Engineer: The target is a bacterial VapC family toxin from a type II toxin-antitoxin system: MKGHAGDAPSRGYLLDTNVVSEARKPRPHPSVQEFLISVSDSHTYISVLTIGELRKGISKLGADPRAHDISLWVDGLIEQYADNILGVDSGIATLWGQLSADRSRPMTDTLLAATAIHHQLTFVTRNIADFRGLSIRIVNPWESIREPG

The starting design is a 75-residue minibinder: NRSGRLYRLTRDEIEEINRLIYELMQRARARGDEDLANRVFRAHQVFVELKRGPYPVREVDEFRRALRELKRLLA

Backbone model:
Amino acid sequence: MKGHAGDAPSRGYLLDTNVVSEARKPRPHPSVQEFLISVSDSHTYISVLTIGELRKGISKLGADPRAHDISLWVDGLIEQYADNILGVDSGIATLWGQLSADRSRPMTDTLLAATAIHHQLTFVTRNIADFRGLSIRIVNPWESIREPG
Amino acid sequence: NRSGRLYRLTRDEIEEINRLIYELMQRARARGDEDLANRVFRAHQVFVELKRGPYPVREVDEFRRALRELKRLLA
């Protein structure tokens, strides 16, 4: 059971790349659909790192015909999120340094965690195990989370 | 209708549509109807886009017609 009482309320959600990518699929997972409908788009964010990951994936496709369509989709994603795309500032970099001191973890994962902490957001990802040991609010929208309210 | 004119959803309309889309998703999930749930999700994605600014009245009307159809199917 996670601690509660005295915790600051979450100010919204930071979506990992896998959540955003799921929404693009012709038939996204039903639980992810319900999650995305249930949250306020004004309090839903992505990181500049997600944009970078998507562009890296496009570049790796090379001559694959899908690269153009995915690039257009990323352009639309940038427009959709607009001011809700969060950069990495010195505060996030400081948290990154602190979180990195005691365990080797991919830089992008630790920066995402630092971003979520800095902005008081719940991090949303399919891969919650990758963030084991970090004190962050985290949910996997592919799994129904038991909640009496 | 004001063909060719732009229309911006009002705050009241946004609140109404939010409630309707949420309710329709709950109905689709309760029936186990994944096809209708997916259609409701796509309508939500269009709605998020329409909230950003004014769109041609035709596009807003088309969206509302799609919502009415979903409401009827999920009655």

Where does it sit?

Analyst: Its first two helices cover the target's helix and loop residues from A23 to D41, and reach E79 and Q80. All structures and binding effects here are computed, not measured, and may be mistaken. Each mutant is compared with the baseline, the best design so far.

Engineer: Binder Q45, in helix 2, grazes target A23. Is Q45H harmful or helpful?

Analyst: Harmful, the prediction says. Histidine brushes target Q80 instead, and binder R42 stops packing on target P28, so the ring may disturb its neighbor.

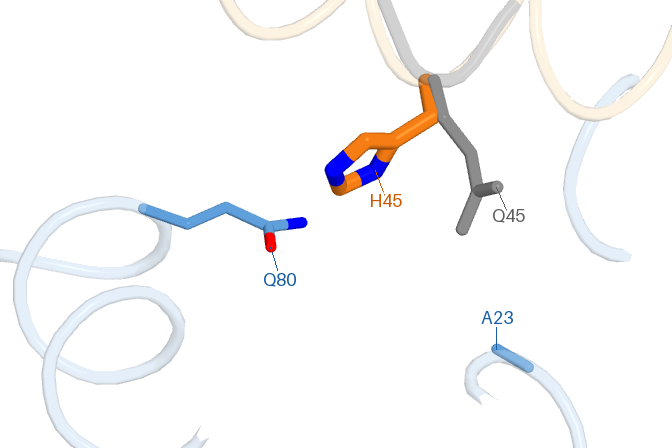
Q45H near target A23 and Q80, with the old side chain gray, the new one orange and target residues blue. Only one of the repeated predictions is pictured each time, with dashes for its possible hydrogen bonds; only those that persist from model to model count as bonds in the text.

Engineer: Binder R29, in helix 1, packs on target P30, hydrogen-bonds to its backbone and salt-bridges target E34. Is R29Y with Q45N bad news?

Analyst: Yes, predicted binding suffers badly. Tyrosine keeps the P30 contacts but cannot form the salt bridge. N45 has no steady partner, and binder R42 loses target A23 and P28. Either substitution could be responsible.

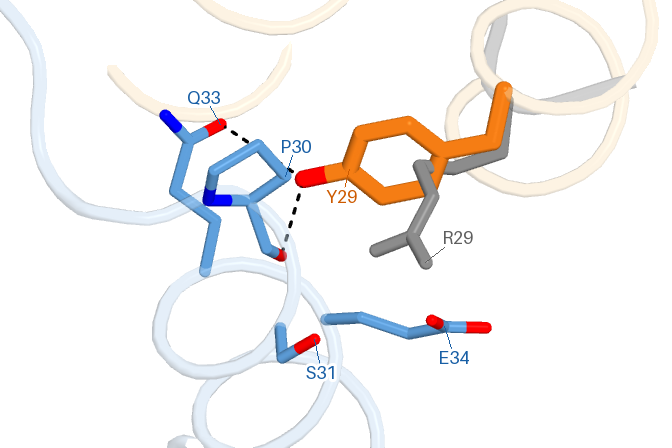
R29Y with target P30, Q33 and E34.

Engineer: Binder F41, in helix 2, packs against target A23, P28, Q33, L36 and I37. F41A: good idea or bad?

Analyst: Bad idea; modelled binding drops. The binder sits differently, with alanine making just a backbone hydrogen bond to target Q33. A methyl group probably cannot fill this largely nonpolar patch.

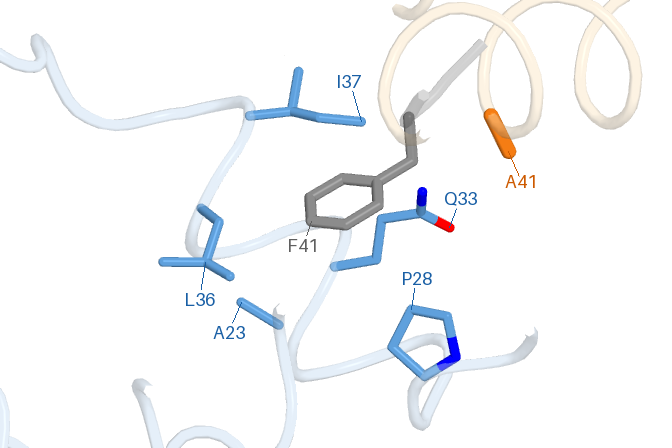
F41A with target A23, P28, Q33, L36 and I37.

Engineer: In helix 2, binder A37 grazes target Q33, while R42 packs on target P28 and hydrogen-bonds to the backbone of A23, K25 and P26. With A37D and R42E, does the binder hold on differently?

Analyst: Yes, its predicted hold is far weaker, and no reliable pose emerges. Glutamate cannot donate hydrogen bonds to backbone carbonyls as arginine does, though the aspartate may also hurt.

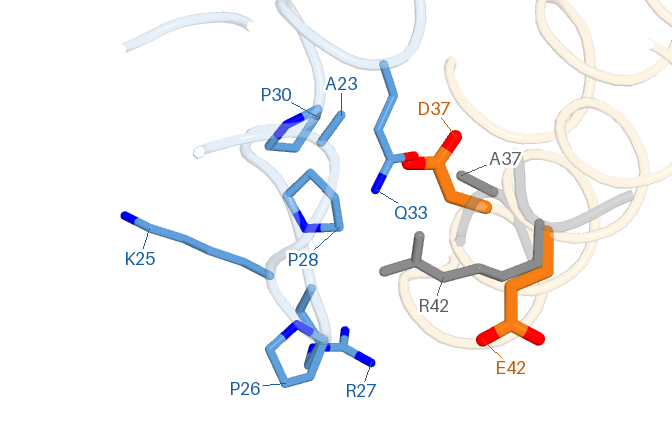
R42E and A37D laid onto the earlier pose, with target A23, K25, P26, P28 and Q33.

Engineer: Does A37E alone, replacing that light touch on target Q33, strengthen or weaken the complex?

Analyst: It weakens it in the model. Glutamate only skims target P30 and Q33, and its charge may be unwelcome near target E34.

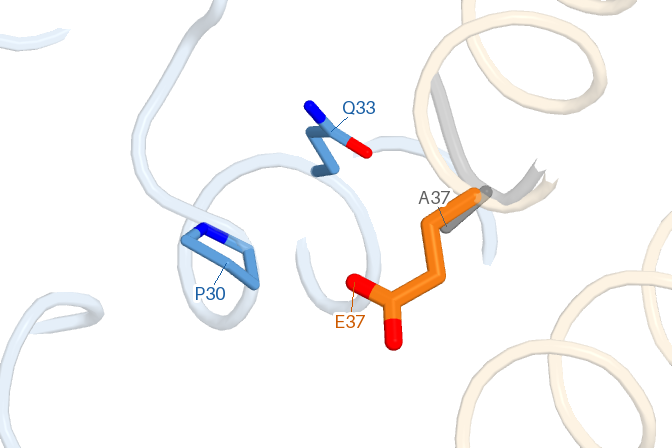
A37E with target P30 and Q33.

Engineer: Binder R52, in helix 2, hydrogen-bonds to the backbone of target E79 and Q80 and packs on Q80. Is R52M harmful or helpful?

Analyst: Harmful, by prediction. The binder adopts another pose, with methionine against target W73, G76 and L77. That greasy contact apparently cannot replace the hydrogen bonds.

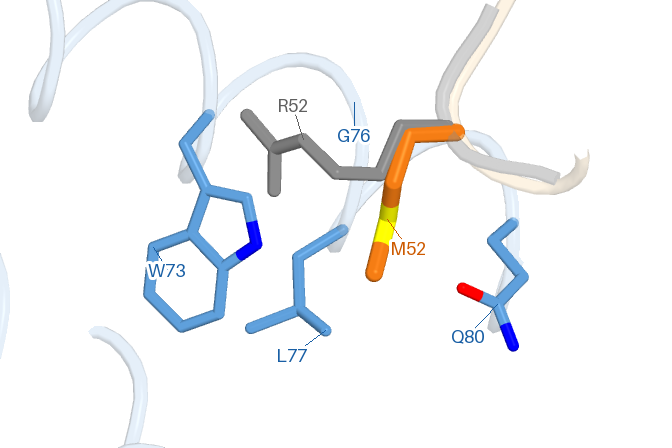
R52M with target W73, G76, L77 and Q80, the old binder laid onto the new pose.

Engineer: Binder N38, in helix 2, hydrogen-bonds to target Q33 and the P26 backbone; R64, in helix 3, has no steady target contact. Is N38T with R64Y bad news?

Analyst: No, good news: predicted binding rises, and this pair becomes the baseline. Threonine keeps the Q33 bond, Y64 stays unengaged, and both T38 and binder R42 lack their bonds to P26. The contacts don't explain the gain, and neither substitution can take sole credit.

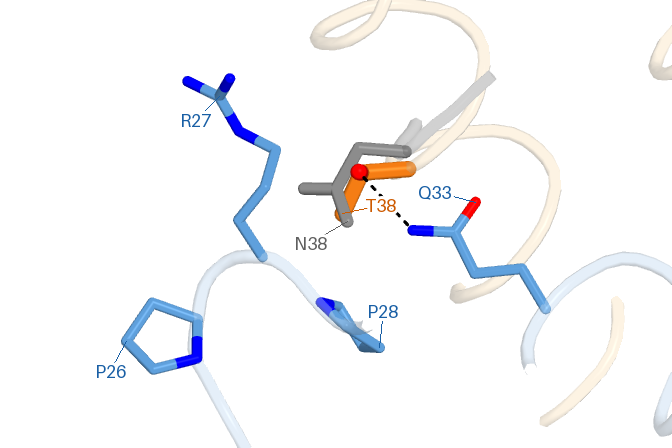
N38T with target P26, R27, P28 and Q33.

Engineer: Binder Y22, in helix 1, just reaches target I37. Y22K: good idea or bad?

Analyst: Good idea; computed affinity rises, so K22 joins the baseline. Lysine only brushes target I37 and S38. Its positive charge may suit the acidic target residues nearby, E34 and D41.

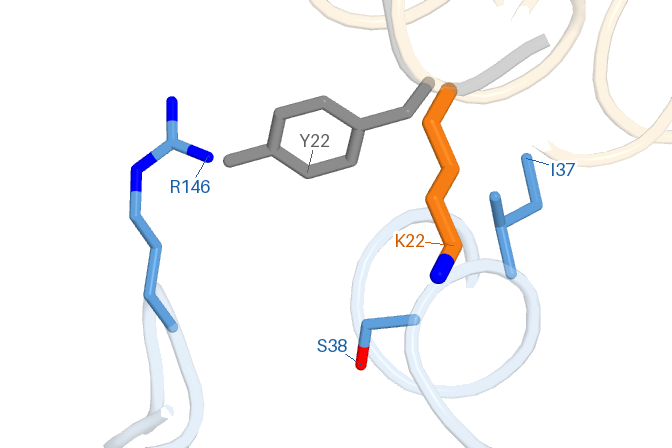
Y22K with target I37, S38 and R146.

Engineer: Binder R29 now hydrogen-bonds to target Q33 besides engaging P30 and E34. Does R29W change the hold?

Analyst: Yes, the model has it loosening sharply. Tryptophan keeps only the packing on P30. Both aromatic replacements forfeit the E34 salt bridge, suggesting that charge matters here.

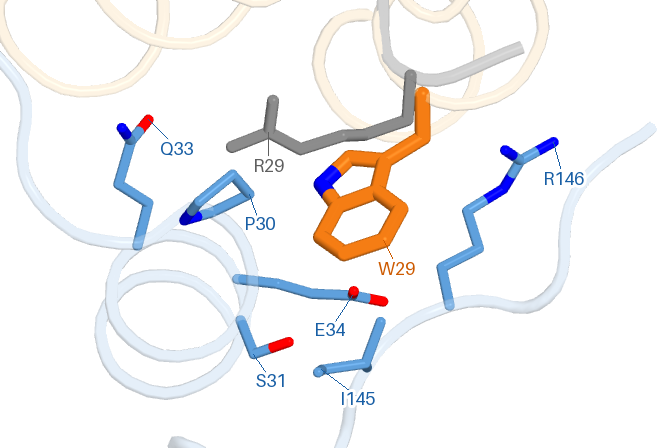
R29W with target P30, Q33 and E34.

Engineer: Binder K51, in helix 2, salt-bridges target D41, and R52 contacts target E79 and Q80. Does K51A with R52H strengthen or weaken the complex?

Analyst: It is predicted to weaken it. Histidine holds Q80 but not E79, while alanine and binder V48 both lose D41. Binder N18 and K22 pick up D41, seemingly without making up the loss. The two substitutions' effects can't be separated.

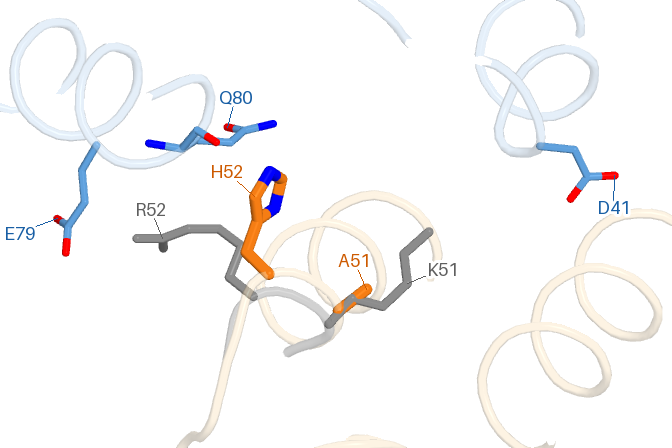
R52H and K51A with target D41, E79 and Q80.

Engineer: Are F41L and K51Q, replacing the ring on the nonpolar patch and the lysine on target D41, harmful or helpful?

Analyst: Very harmful, according to the prediction. The pose shifts, leucine packs on target P30 and Q33 instead, and glutamine finds no steady partner. Binder K22 gains D41, but binder R29 loses target P30 and binder D35 loses its salt bridge to target R27. Two anchors probably go at once.

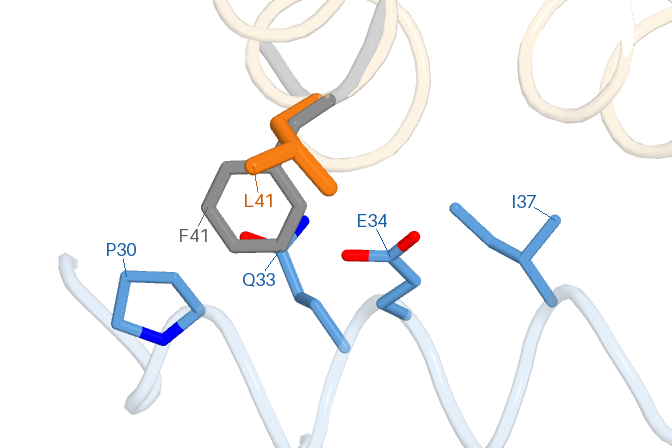
F41L with target P30, Q33, E34 and I37, the old binder laid onto the new pose.

Engineer: Is K51L alone, at that D41 salt bridge, bad news?

Analyst: Yes, expected binding suffers. Leucine makes no lasting target contact, which points to the value of the charge pair.

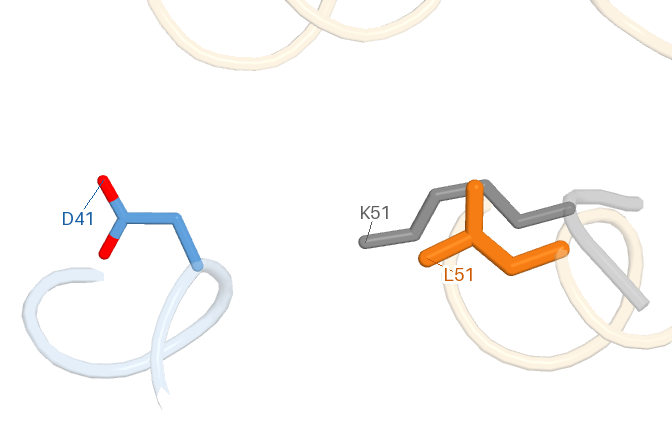
K51L with target D41.

Engineer: Binder Q26, in helix 1, initially hydrogen-bonded to target E34 but has no steady contact in this baseline. Q26R: good idea or bad?

Analyst: Neither, really; predicted binding holds about steady, and Q26 stays. Arginine finds no partner either, so extra positive charge alone seems insufficient.

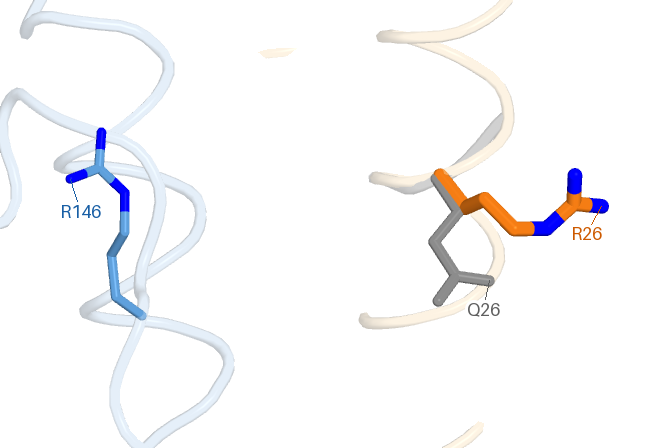
Q26R with target R146.

Engineer: If F41S replaces the ring lying between target P28 and I37, does the binder hold on differently?

Analyst: Yes, its modelled grip falls steeply, with no dependable pose. Small, polar serine presumably leaves the patch uncovered.

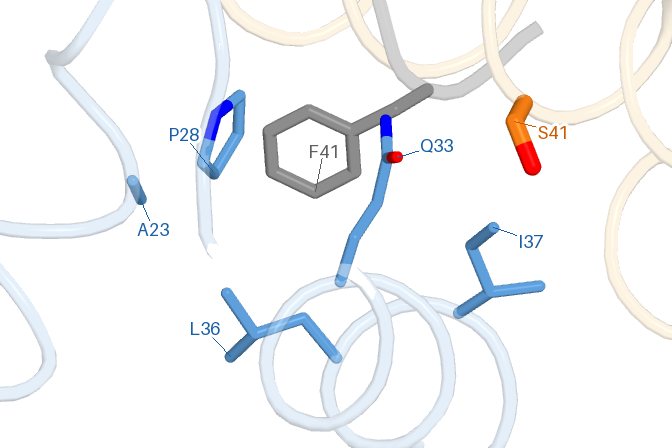
F41S with target A23, P28, Q33, L36 and I37.

Engineer: Back at binder A37, barely in reach of target Q33, does A37M strengthen or weaken the complex?

Analyst: It strengthens the predicted complex and enters the baseline. Methionine packs on target P30 and E34, and binder T38 adds a backbone hydrogen bond to target Q33, although binder R29 lets go of P30. A flexible, uncharged chain seems to cover this surface where glutamate could not.

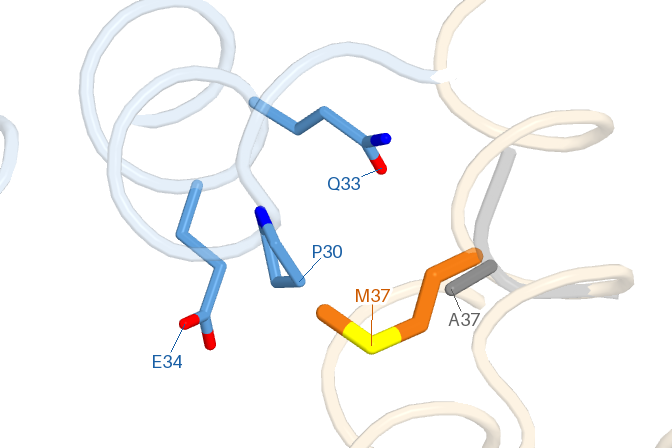
A37M with target P30, Q33 and E34.

Engineer: Binder K51 still pairs with target D41. Is K51Y harmful or helpful?

Analyst: Harmful, as modelled. Tyrosine has no steady contact and binder V48 loses D41. Binder N18 and K22 engage D41 again, but apparently cannot stand in for the original pairing.

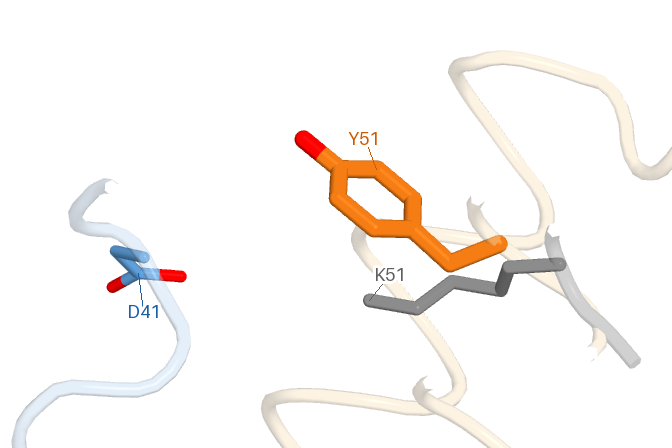
K51Y with target D41.

Engineer: Binder V40, in helix 2, lightly touches target I37. Is V40F bad news?

Analyst: Yes, predicted binding suffers greatly. Phenylalanine gains no steady target contact, and binder R42 comes off target P28. The bulk may disturb the binder's own helix packing, but the contacts leave so large a drop unexplained.

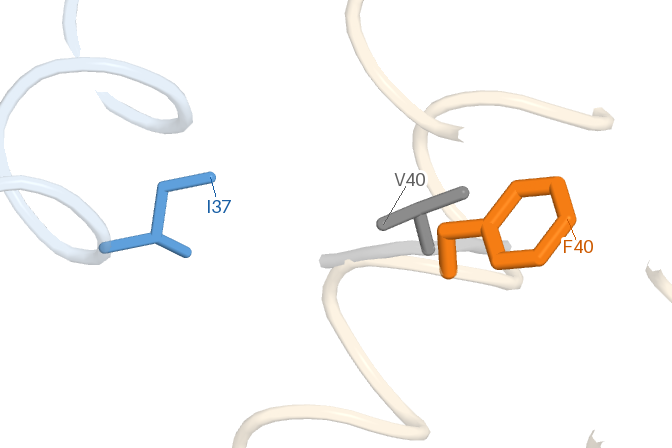
V40F with target I37.

Engineer: Which design comes out best?

Analyst: The one carrying Y22K, A37M, N38T and R64Y, with a confidently modelled interface and a far better predicted result than the start: NRSGRLYRLTRDEIEEINRLIKELMQRARARGDEDLMTRVFRAHQVFVELKRGPYPVREVDEFYRALRELKRLLA

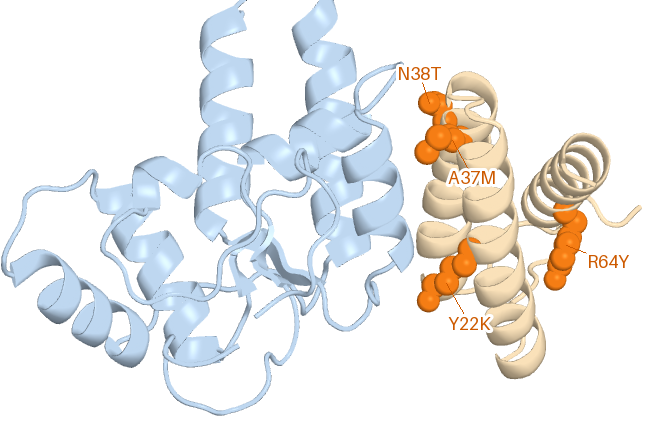
The final complex, with the target pale blue, the binder pale orange and changed side chains as orange spheres.

Engineer: What does this target want from a binder?

Analyst: The predictions favor a nonpolar center ringed by polar anchors. Binder F41 supplies an aromatic ring for the patch around target P28, L36 and I37, while binder I21, M25 and H44 also cover I37. Uncharged M37 extends the packing to target P30 and E34.

Around that center, they favor positive side chains with specific partners: binder R29 for target E34, K51 for D41, R42 for the backbone at A23, K25 and P26, and R52 for the backbone at E79 and Q80. Binder D35 pairs with target R27. Lysine is preferred to tyrosine at binder position 22, while T38 and Y64 are supported only together.

They argue against shrinking binder F41, placing an acid at 37, enlarging V40 to phenylalanine, replacing Q45 with histidine, or trading the charged anchors for neutral side chains.